# Substitutions in a minibinder against a helix-turn-helix protein

The target is a helix-turn-helix domain-containing protein from the Terrabacteria group: MATFTQHTVPECPYVTTQSVLSGKWSILLLHHIEEGPIRFNEMHRRLTGISQATLTKQLRQLEEDGLIVRKVYAQVPPKVEYELSEIGQEFKMVLQQIEVFGDKYINFVKSKKSE

The starting design is a helical minibinder of 74 residues: SYLEEVKELIKIHKENGYDEEVEDLIDYVEHILFQALYYEEEGDIEKAKEAYEELRKSLIMLKELLIEKIKEAQ

The predicted pose of the binder on its target:
């Protein structure tokens, strides 16, 4: 049975957060999208080493999990942009703390190399 | 083939420099292509068909736009 049921929803906030960020590029995608709105090709350009196929798959996963929305502008030529959803906006504070820790860890590594 | 014609027109256009309208449409075409491939891989026949039809329309639009821009540059 391929239906999503209530017993498959993680109740632990750490388990739930880990699952929605399971993609290799999820944190970096959310980081760039929070600065958005952003185009598919611009994301591909910023994320050195990601294939277009992988980018598509991980964007679809983030969209299916409700963290981002795909905006299609009915114009000529058509335009597609990505931005954070309402619940995705709550991830901004997580990204801020990730940056704080990242800066501290970078400094830690640098201090060990100078020793 | 139609795809090869569009690829050649893209090469010629790039020699003429940046055009925002062309870049927007190339981005859209590539986006739809990879969406179609994604749905096909997942076995979502309905969404794959919709994406391939949109891709076809966007390629026609891109070809027409490229031809016009190349003529304007000449």
């Amino acid at each position: 049975m391929a239906t999503f049921t209530q017993h498959t929803v993680p109740e632990c906030p750490y388990v739930t957060t880990q699952s929605v960020l399971s993609g290799k590029w999820s944190i970096l995608l959310l980081h760039h999208i929070e600065e958005g709105p952003i185009r598919f090709n611009e994301m591909h350009r910023r994320l050195t080493g990601i294939s277009q196929a992988t980018l598509t798959k991980q964007l679809r996963q983030l969209e299916e999990d409700g963290l981002i929305v795909r905006k299609v502008y009915a114009q000529v030529p058509p335009k597609v942009e990505y931005e954070l959803s309402e619940i995705g906006q709550e991830f901004k504070m997580v990204l801020q703390q990730i940056e704080v820790f990242g800066d501290k860890y970078i400094n830690f590594v640098k201090s060990k190399k100078s020793e | 083939s139609y795809l090869e014609e569009v690829k050649e027109l893209i090469k010629i256009h790039k020699e003429n420099g940046y055009d925002e309208e062309v870049e927007d449409l190339i981005d859209y075409v590539e986006h739809i292509l990879f969406q179609a491939l994604y749905y096909e891989e997942e076995g979502d026949i309905e969404k794959a068909k919709e994406a391939y039809e949109e891709l076809r329309k966007s390629l026609i639009m891109l070809k027409e736009l490229l031809i016009e821009k190349i003529k304007e540059a000449q």

On the target, the site includes a stretch from Arg39 to Asn41 and a helical face carrying Gln52, Ala53, Thr56, Lys57 and Arg60. Strands contribute Arg70, Val80 and Tyr82, and a loop adds Val76, Pro77 and Pro78. The binder lays its second helix across this surface, with a smaller contribution from its third.

All structures and outcomes here are computed, so statements about binding are predictions rather than measurements. Each variant is built on, and compared with, the best design so far, called the working design.

## Tryptophan in place of Tyr39

Tyr39, on the binder's second helix, only grazes the target's Arg60. With tryptophan there, the predicted effect is neutral.

The larger ring does rest against Arg60, and the binder's Gln35 gains a hydrogen bond to the same arginine. The contacts do not explain why this brings no benefit. The starting sequence remains the working design.

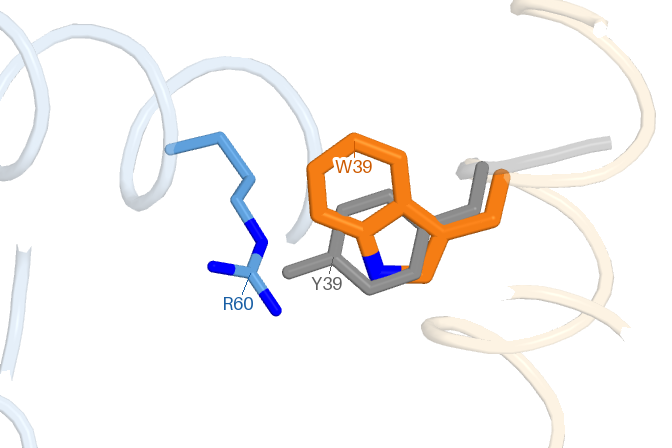
Tryptophan (orange) in place of the binder's Tyr39 (gray), with the target's Arg60 in blue. In every panel, a dashed line is a polar contact in that particular model; a bond that most other predictions lack is treated as absent in the text.

## Serine in place of Glu30

The binder's Glu30, also on the second helix, forms a hydrogen bond with the target's Asn41. Substituting serine has a positive predicted effect.

Serine gives up that bond and only brushes the target's Phe40, Asn41 and Gln52. Elsewhere, binder Glu41 gains a salt bridge to target Lys57, while binder Phe34 loses contact with target Thr56. Possibly a carboxylate here costs more in lost hydration than its hydrogen bond repays. Ser30 is carried forward.

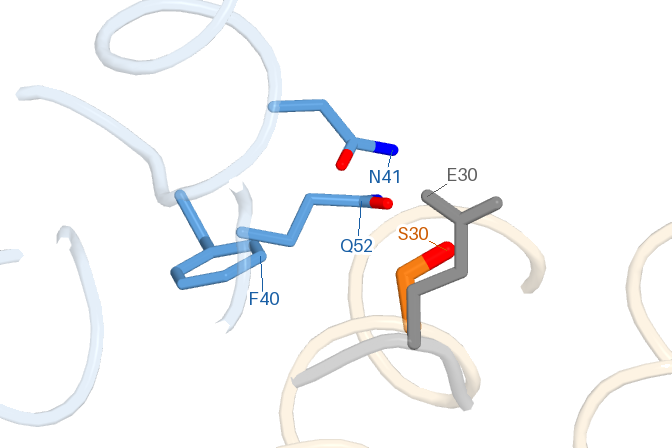
Serine in place of Glu30, beside the target's Phe40, Asn41 and Gln52.

## Leucine in place of Ser30

This variant puts leucine where Ser30 lightly touches the target's Phe40, Asn41 and Gln52. The predicted effect is negative.

Leucine makes only the same marginal contacts, so it seems to add hydrophobic bulk without finding a pocket to fill. The working design keeps serine.

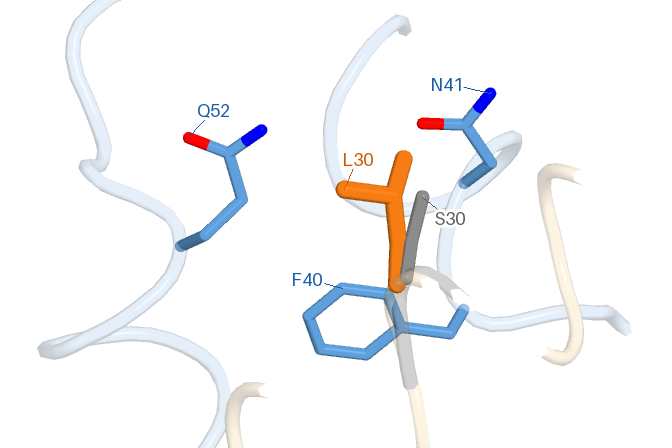
Leucine in place of Ser30, with target residues Phe40, Asn41 and Gln52.

## Asparagine in place of Tyr28

Tyr28 extends from the second helix to lie against the target's Pro78 and Val80. Changing it to asparagine gives a negative predicted effect.

Asparagine only skims the target's Arg39 and Pro78. The binder also loses the hydrogen bond from Asp27 to the backbone of target Phe40, the packing of Phe34 against that residue, and the salt bridge from Glu41 to target Lys57. A short polar amide probably cannot cover this nonpolar patch, and the wider losses suggest that the ring helps seat the helix. Tyr28 stays.

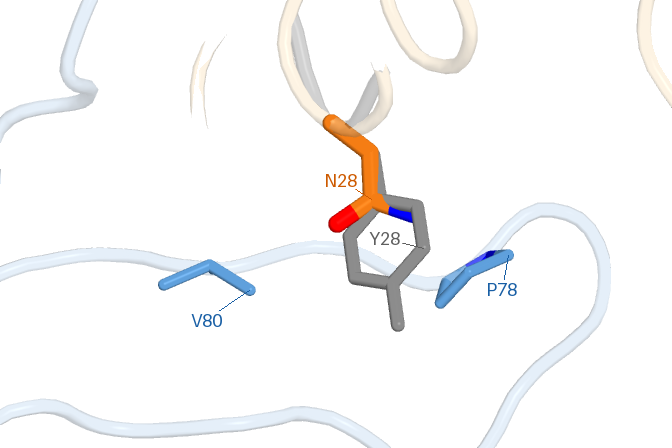
Asparagine in place of Tyr28, near the target's Pro78 and Val80.

## Tryptophan in place of Asp24 and leucine in place of Tyr28

Asp24, on the second helix, lies against the target's Arg39, forming a salt bridge and a backbone hydrogen bond with it. Here it becomes tryptophan, while leucine replaces Tyr28 over the target's Pro78 and Val80. Together, their predicted effect is strongly negative.

The binder can no longer be placed reliably on the target. Crowding near Arg39 and loss of the tyrosine ring are both plausible causes, but this variant cannot separate them. Neither substitution is kept.

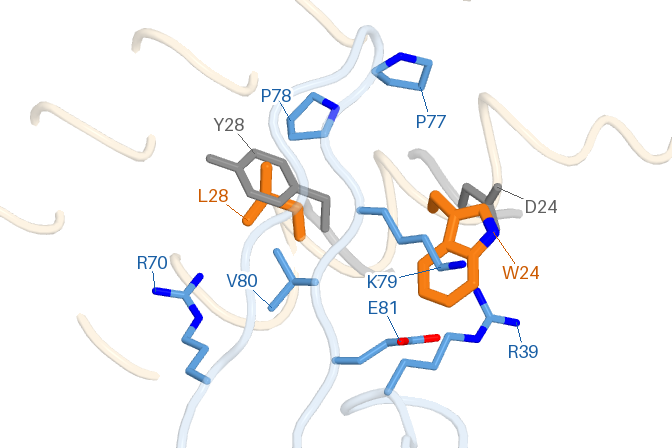
Tryptophan in place of Asp24 and leucine in place of Tyr28, with target residues including Arg39, Pro77, Pro78 and Val80.

## Aspartate in place of Ser30

Ser30, in glancing contact with the target's Phe40, Asn41 and Gln52, now becomes aspartate. The effect is predicted to be negative.

Aspartate sits against Asn41 and hydrogen-bonds to it. Both acidic residues tried here make such a bond, yet both fare worse than serine, as does leucine. The likely preference is for a small, uncharged side chain, and Ser30 is retained.

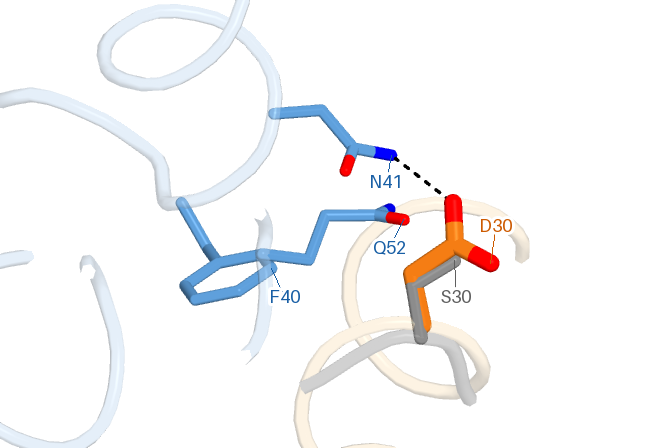
Aspartate in place of Ser30, alongside the target's Phe40, Asn41 and Gln52.

## Valine in place of Met61

Met61 reaches from the binder's third helix to Pro77 in the target's loop. For valine at this position, the predicted effect is negative.

Valine makes no consistent contact with the target, although binder Phe34 regains its contact with target Thr56. Methionine's long, flexible chain probably spans a gap that valine cannot, and valine is also a poorer helix former. Met61 remains.

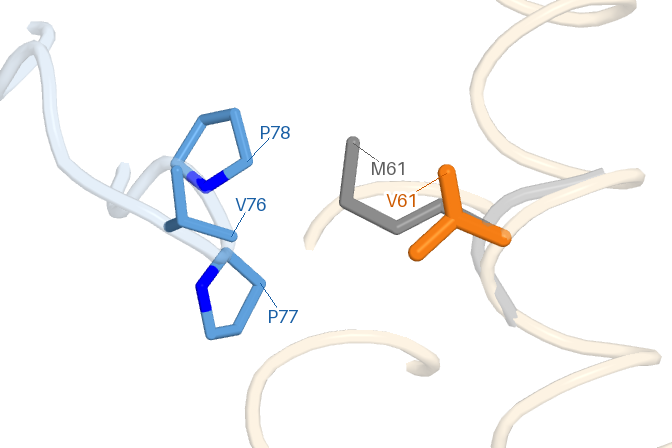
Valine in place of Met61, with the target's Val76, Pro77 and Pro78.

## Leucine in place of Phe34

On the second helix, Phe34 nestles against the target's Phe40, Gln52 and Ala53. Replacing it with leucine has a large negative predicted effect.

No dependable bound arrangement emerges, so there are no new contacts to interpret. Since leucine is also hydrophobic, the size and flat shape of the ring may be what this surface needs. The working design keeps Phe34.

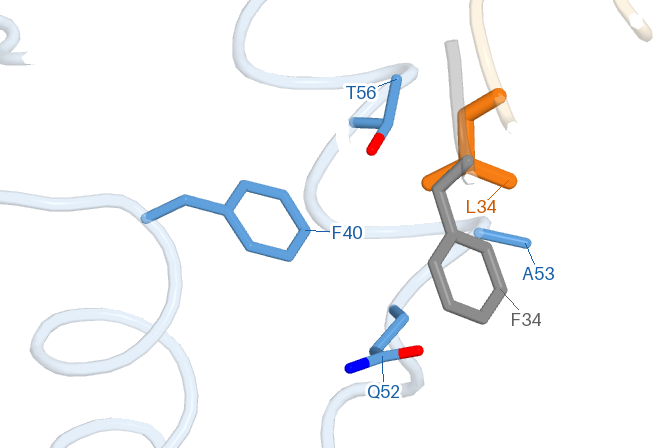
Leucine in place of Phe34, with the target's Phe40, Gln52, Ala53 and Thr56.

## Arginine in place of Tyr38

A helical turn further along, Tyr38 lies across the target's Thr56, Lys57 and Arg60. When arginine takes its place, the predicted effect is strongly negative.

The binder's position on the target becomes uncertain. A ring can rest on the hydrocarbon portions of lysine and arginine side chains, so the substitution probably removes useful packing while bringing positive charge to an already positive patch. Tyr38 is retained.

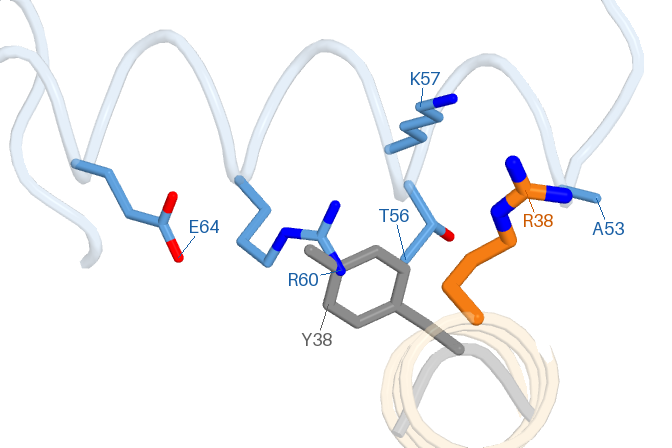
Arginine in place of Tyr38, with target residues including Thr56, Lys57 and Arg60.

## Tryptophan in place of Asp27

Asp27, on the second helix, touches the target's Arg39 and Asn41, forms a salt bridge with Arg39, and hydrogen-bonds to the backbone of Phe40 and Asn41. Tryptophan here has a sharply negative predicted effect.

The modelled complex is too uncertain to show what tryptophan touches. Aspartate suits the exposed backbone NH groups at the start of a helix, which is probably its role against the target here. A bulky indole can supply neither that interaction nor the charge. Asp27 stays.

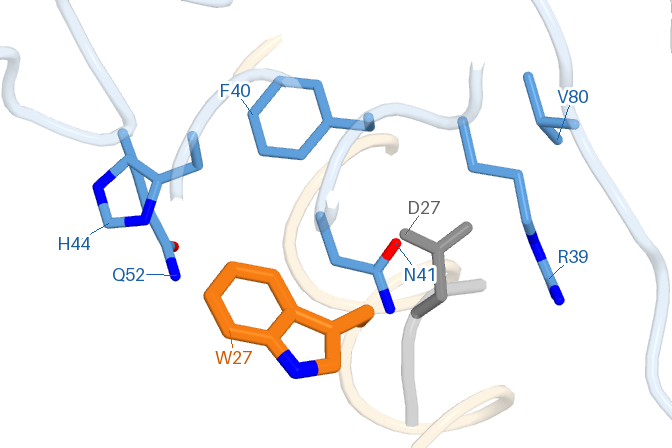
Tryptophan in place of Asp27, with target residues including Arg39, Phe40 and Asn41.

## Isoleucine in place of Tyr28

This variant exchanges Tyr28, which covers the target's Pro78 and Val80, for isoleucine. The predicted effect is negative by a wide margin.

The binder has no well-defined placement, which suggests that a branched hydrophobic chain cannot stand in for a flat ring against proline. The contacts do not explain why the penalty exceeds that for asparagine. The working design is unchanged.

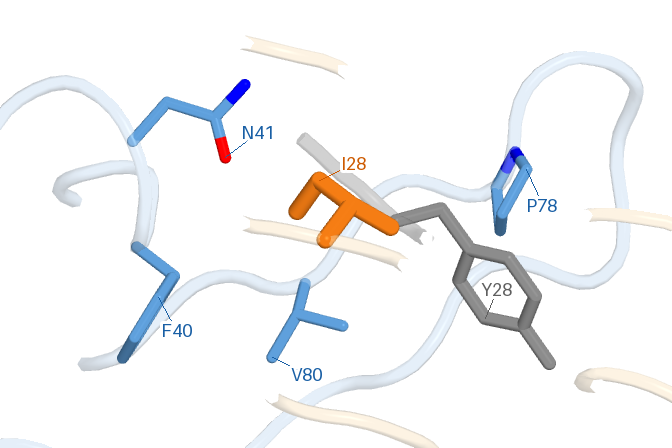
Isoleucine in place of Tyr28, with the target's Phe40, Asn41, Pro78 and Val80.

## Serine in place of Asp24

Asp24 engages the target's Arg39 through packing, a salt bridge and a backbone hydrogen bond. With serine instead, the predicted effect is positive.

Serine preserves the backbone bond and trades the salt bridge and packing for a hydrogen bond to Arg39. Binder Phe34 also loses contact with target Phe40. These changes do not obviously explain a gain, though with the binder's Asp27 already pairing with Arg39, another carboxylate nearby may be unnecessary. Ser24 joins the working design.

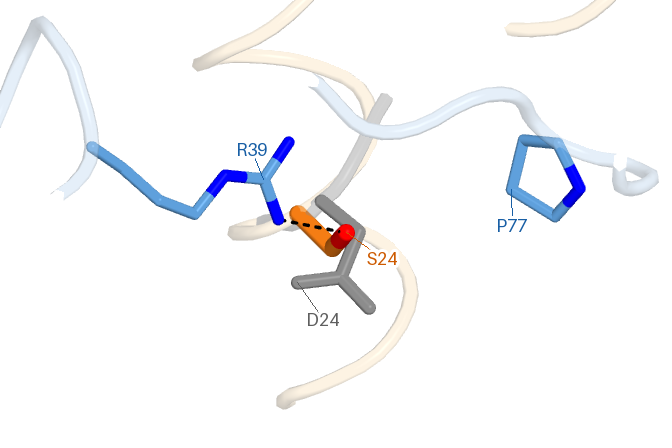
Serine in place of Asp24, beside the target's Arg39 and Pro77.

## Arginine in place of Tyr28

In the updated working design, Tyr28 still rests on the target's Pro78 and Val80. Substituting arginine produces a strongly negative predicted effect.

No trustworthy binding geometry results. A flexible, charged side chain is presumably a poor match for this nonpolar patch, and the target's nearby Arg39 may repel it. Tyrosine is kept.

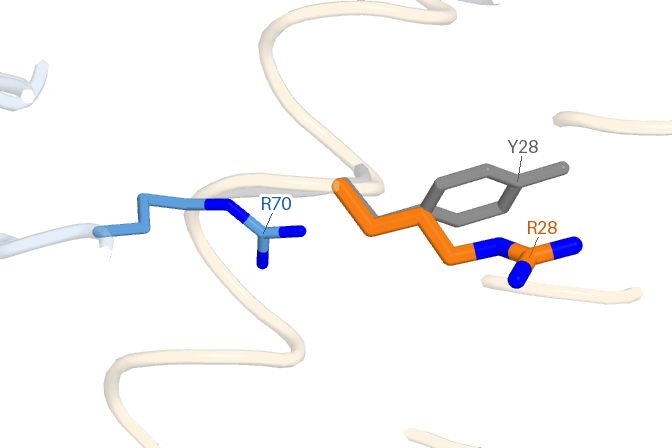
Arginine in place of Tyr28, with the previous binder overlaid on the new pose and the target's Arg70 drawn.

## Aspartate in place of Tyr39

The binder's Tyr39, in only faint contact with the target's Arg60, is changed to aspartate. The predicted effect comes out positive.

Aspartate forms a salt bridge with Arg60. Because tryptophan's extra packing made no appreciable difference, complementary charge appears more useful here than aromatic surface. Asp39 is carried forward.

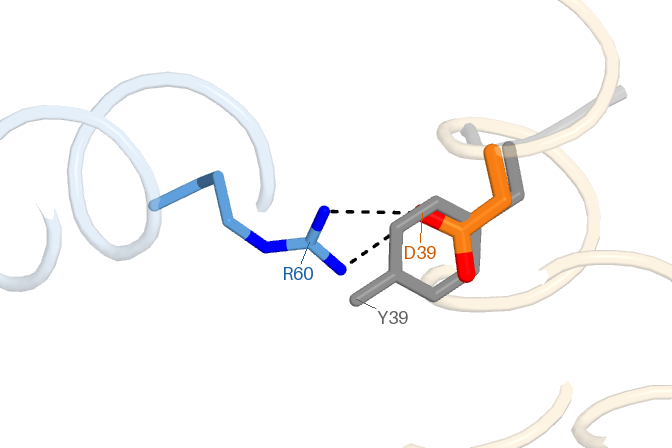
Aspartate in place of Tyr39, next to the target's Arg60.

## Valine in place of Leu25 and phenylalanine in place of His31

Both positions lie on the second helix. Leu25 touches the target's Pro77, while His31 sits against the target's Phe40, Val80 and Tyr82 and hydrogen-bonds to that tyrosine. With valine at 25 and phenylalanine at 31, the predicted effect is positive.

Val25 still touches Pro77. Phe31 gives up Tyr82 and lies against Phe40, Arg70 and Val80. Binder Tyr28 gains contact with target Pro77, binder Ser30 settles against target Phe40, and binder Met61 trades target Pro78 for Val76. A nonpolar ring may fit the largely hydrophobic surface better than histidine, but neither substitution can be credited alone. Both enter the working design.

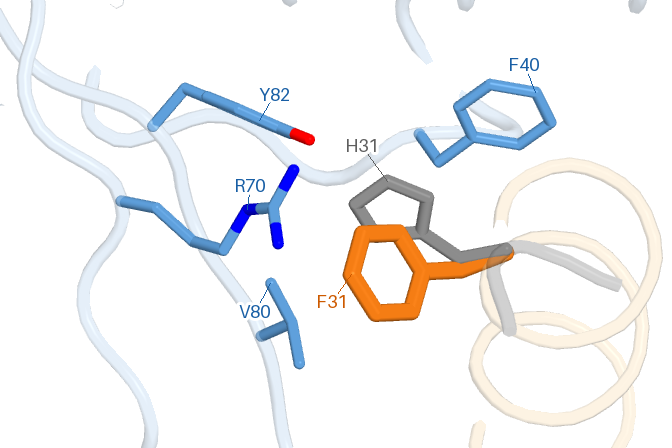
Phenylalanine in place of His31, among the target's Phe40, Arg70, Val80 and Tyr82.

## Methionine in place of Val25 and tyrosine in place of Gln35

Val25 contacts the target's Pro77, and Gln35, on the same binder helix, hydrogen-bonds to the target's Arg60 and Arg70. Changing them to methionine and tyrosine, respectively, has a negative predicted effect.

Met25 keeps the contact with Pro77, but the binder's Tyr28 loses its own. Tyr35 lies against the target's Thr56, Arg60 and Arg70 and hydrogen-bonds to Tyr82. The cost could come from losing glutamine's bonds to the arginines, from methionine crowding the loop, or from both. Val25 and Gln35 stay.

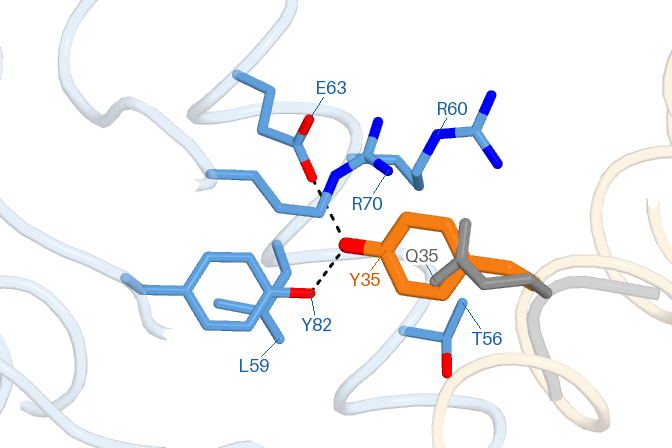
Tyrosine in place of Gln35, with target residues including Thr56, Arg60, Arg70 and Tyr82.

## Phenylalanine in place of Tyr28

Tyr28 now covers the target's Pro77, Pro78 and Val80, and phenylalanine removes only its hydroxyl. The predicted effect is essentially neutral.

Phenylalanine touches the same residues. Together with the asparagine, isoleucine and arginine variants, this suggests that the aromatic ring does the work and the hydroxyl adds little. The working design retains tyrosine.

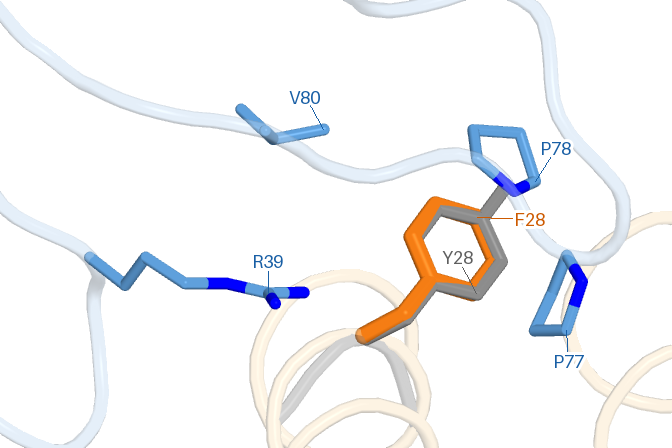
Phenylalanine in place of Tyr28, with the target's Arg39, Pro77, Pro78 and Val80.

## Isoleucine in place of Phe31

Phe31 sits against the target's Phe40, Arg70 and Val80. For isoleucine in this spot, the predicted effect is strongly negative.

Isoleucine still touches Phe40 and Val80 but no longer reaches Arg70, and binder Tyr38 loses contact with target Thr56. These modest changes only partly explain so large a drop. Histidine and phenylalanine both offer a flat ring, which may fill this space better than a branched chain. Phe31 is kept.

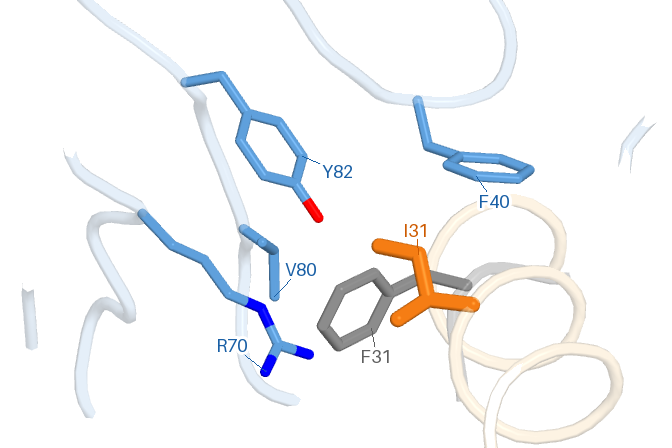
Isoleucine in place of Phe31, with the target's Phe40, Arg70, Val80 and Tyr82.

## The final design and what the target wants

The best design of the series differs from the start by Ser24, Val25, Ser30, Phe31 and Asp39. Its predicted binding is far better, and its interface is modelled with confidence.

Its sequence is: SYLEEVKELIKIHKENGYDEEVESVIDYVSFILFQALYDEEEGDIEKAKEAYEELRKSLIMLKELLIEKIKEAQ

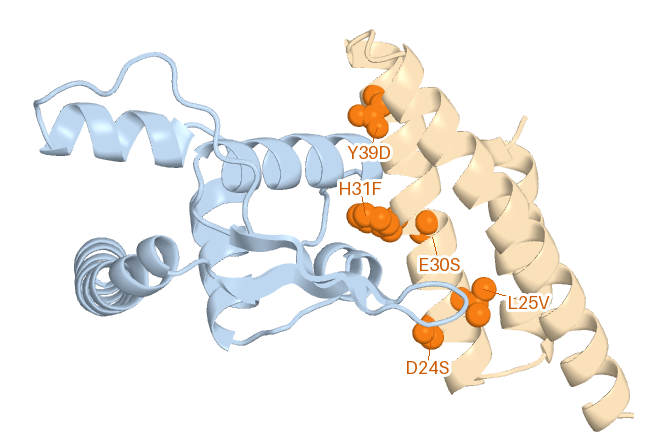
The whole final complex, with the target pale blue, the binder pale orange and the side chains that differ from the start as orange spheres.

The predictions favor a row of aromatic side chains along the binder's second helix. Tyrosine or phenylalanine at 28 covers the target's Pro77, Pro78 and Val80. Phe31 meets the target's Phe40, Arg70 and Val80, Phe34 spans from Phe40 to the helix bearing Ala53, and Tyr38 lies over that helix's Thr56, Lys57 and Arg60. At the target's loop, Val25 adds nonpolar contact, and the reach of Met61 is preferred to a short valine.

Around these rings, the predictions favor compact polar residues matched to their target partners: Asp27 for Arg39 and the backbone of Phe40 and Asn41, Ser24 for Arg39, and Asp39 for Arg60. The binder's Gln35 bonds to Arg60 and Arg70, though its contribution is not isolated. Position 30 does best with small, neutral serine.

They disfavor nonaromatic replacements for those rings, arginine at 28 or 38, tryptophan at 27, and an acid or leucine at 30. Added contact alone is a poor guide: tryptophan at 39 and aspartate at 30 both touch the target more than the residues they replace, and neither improves predicted binding.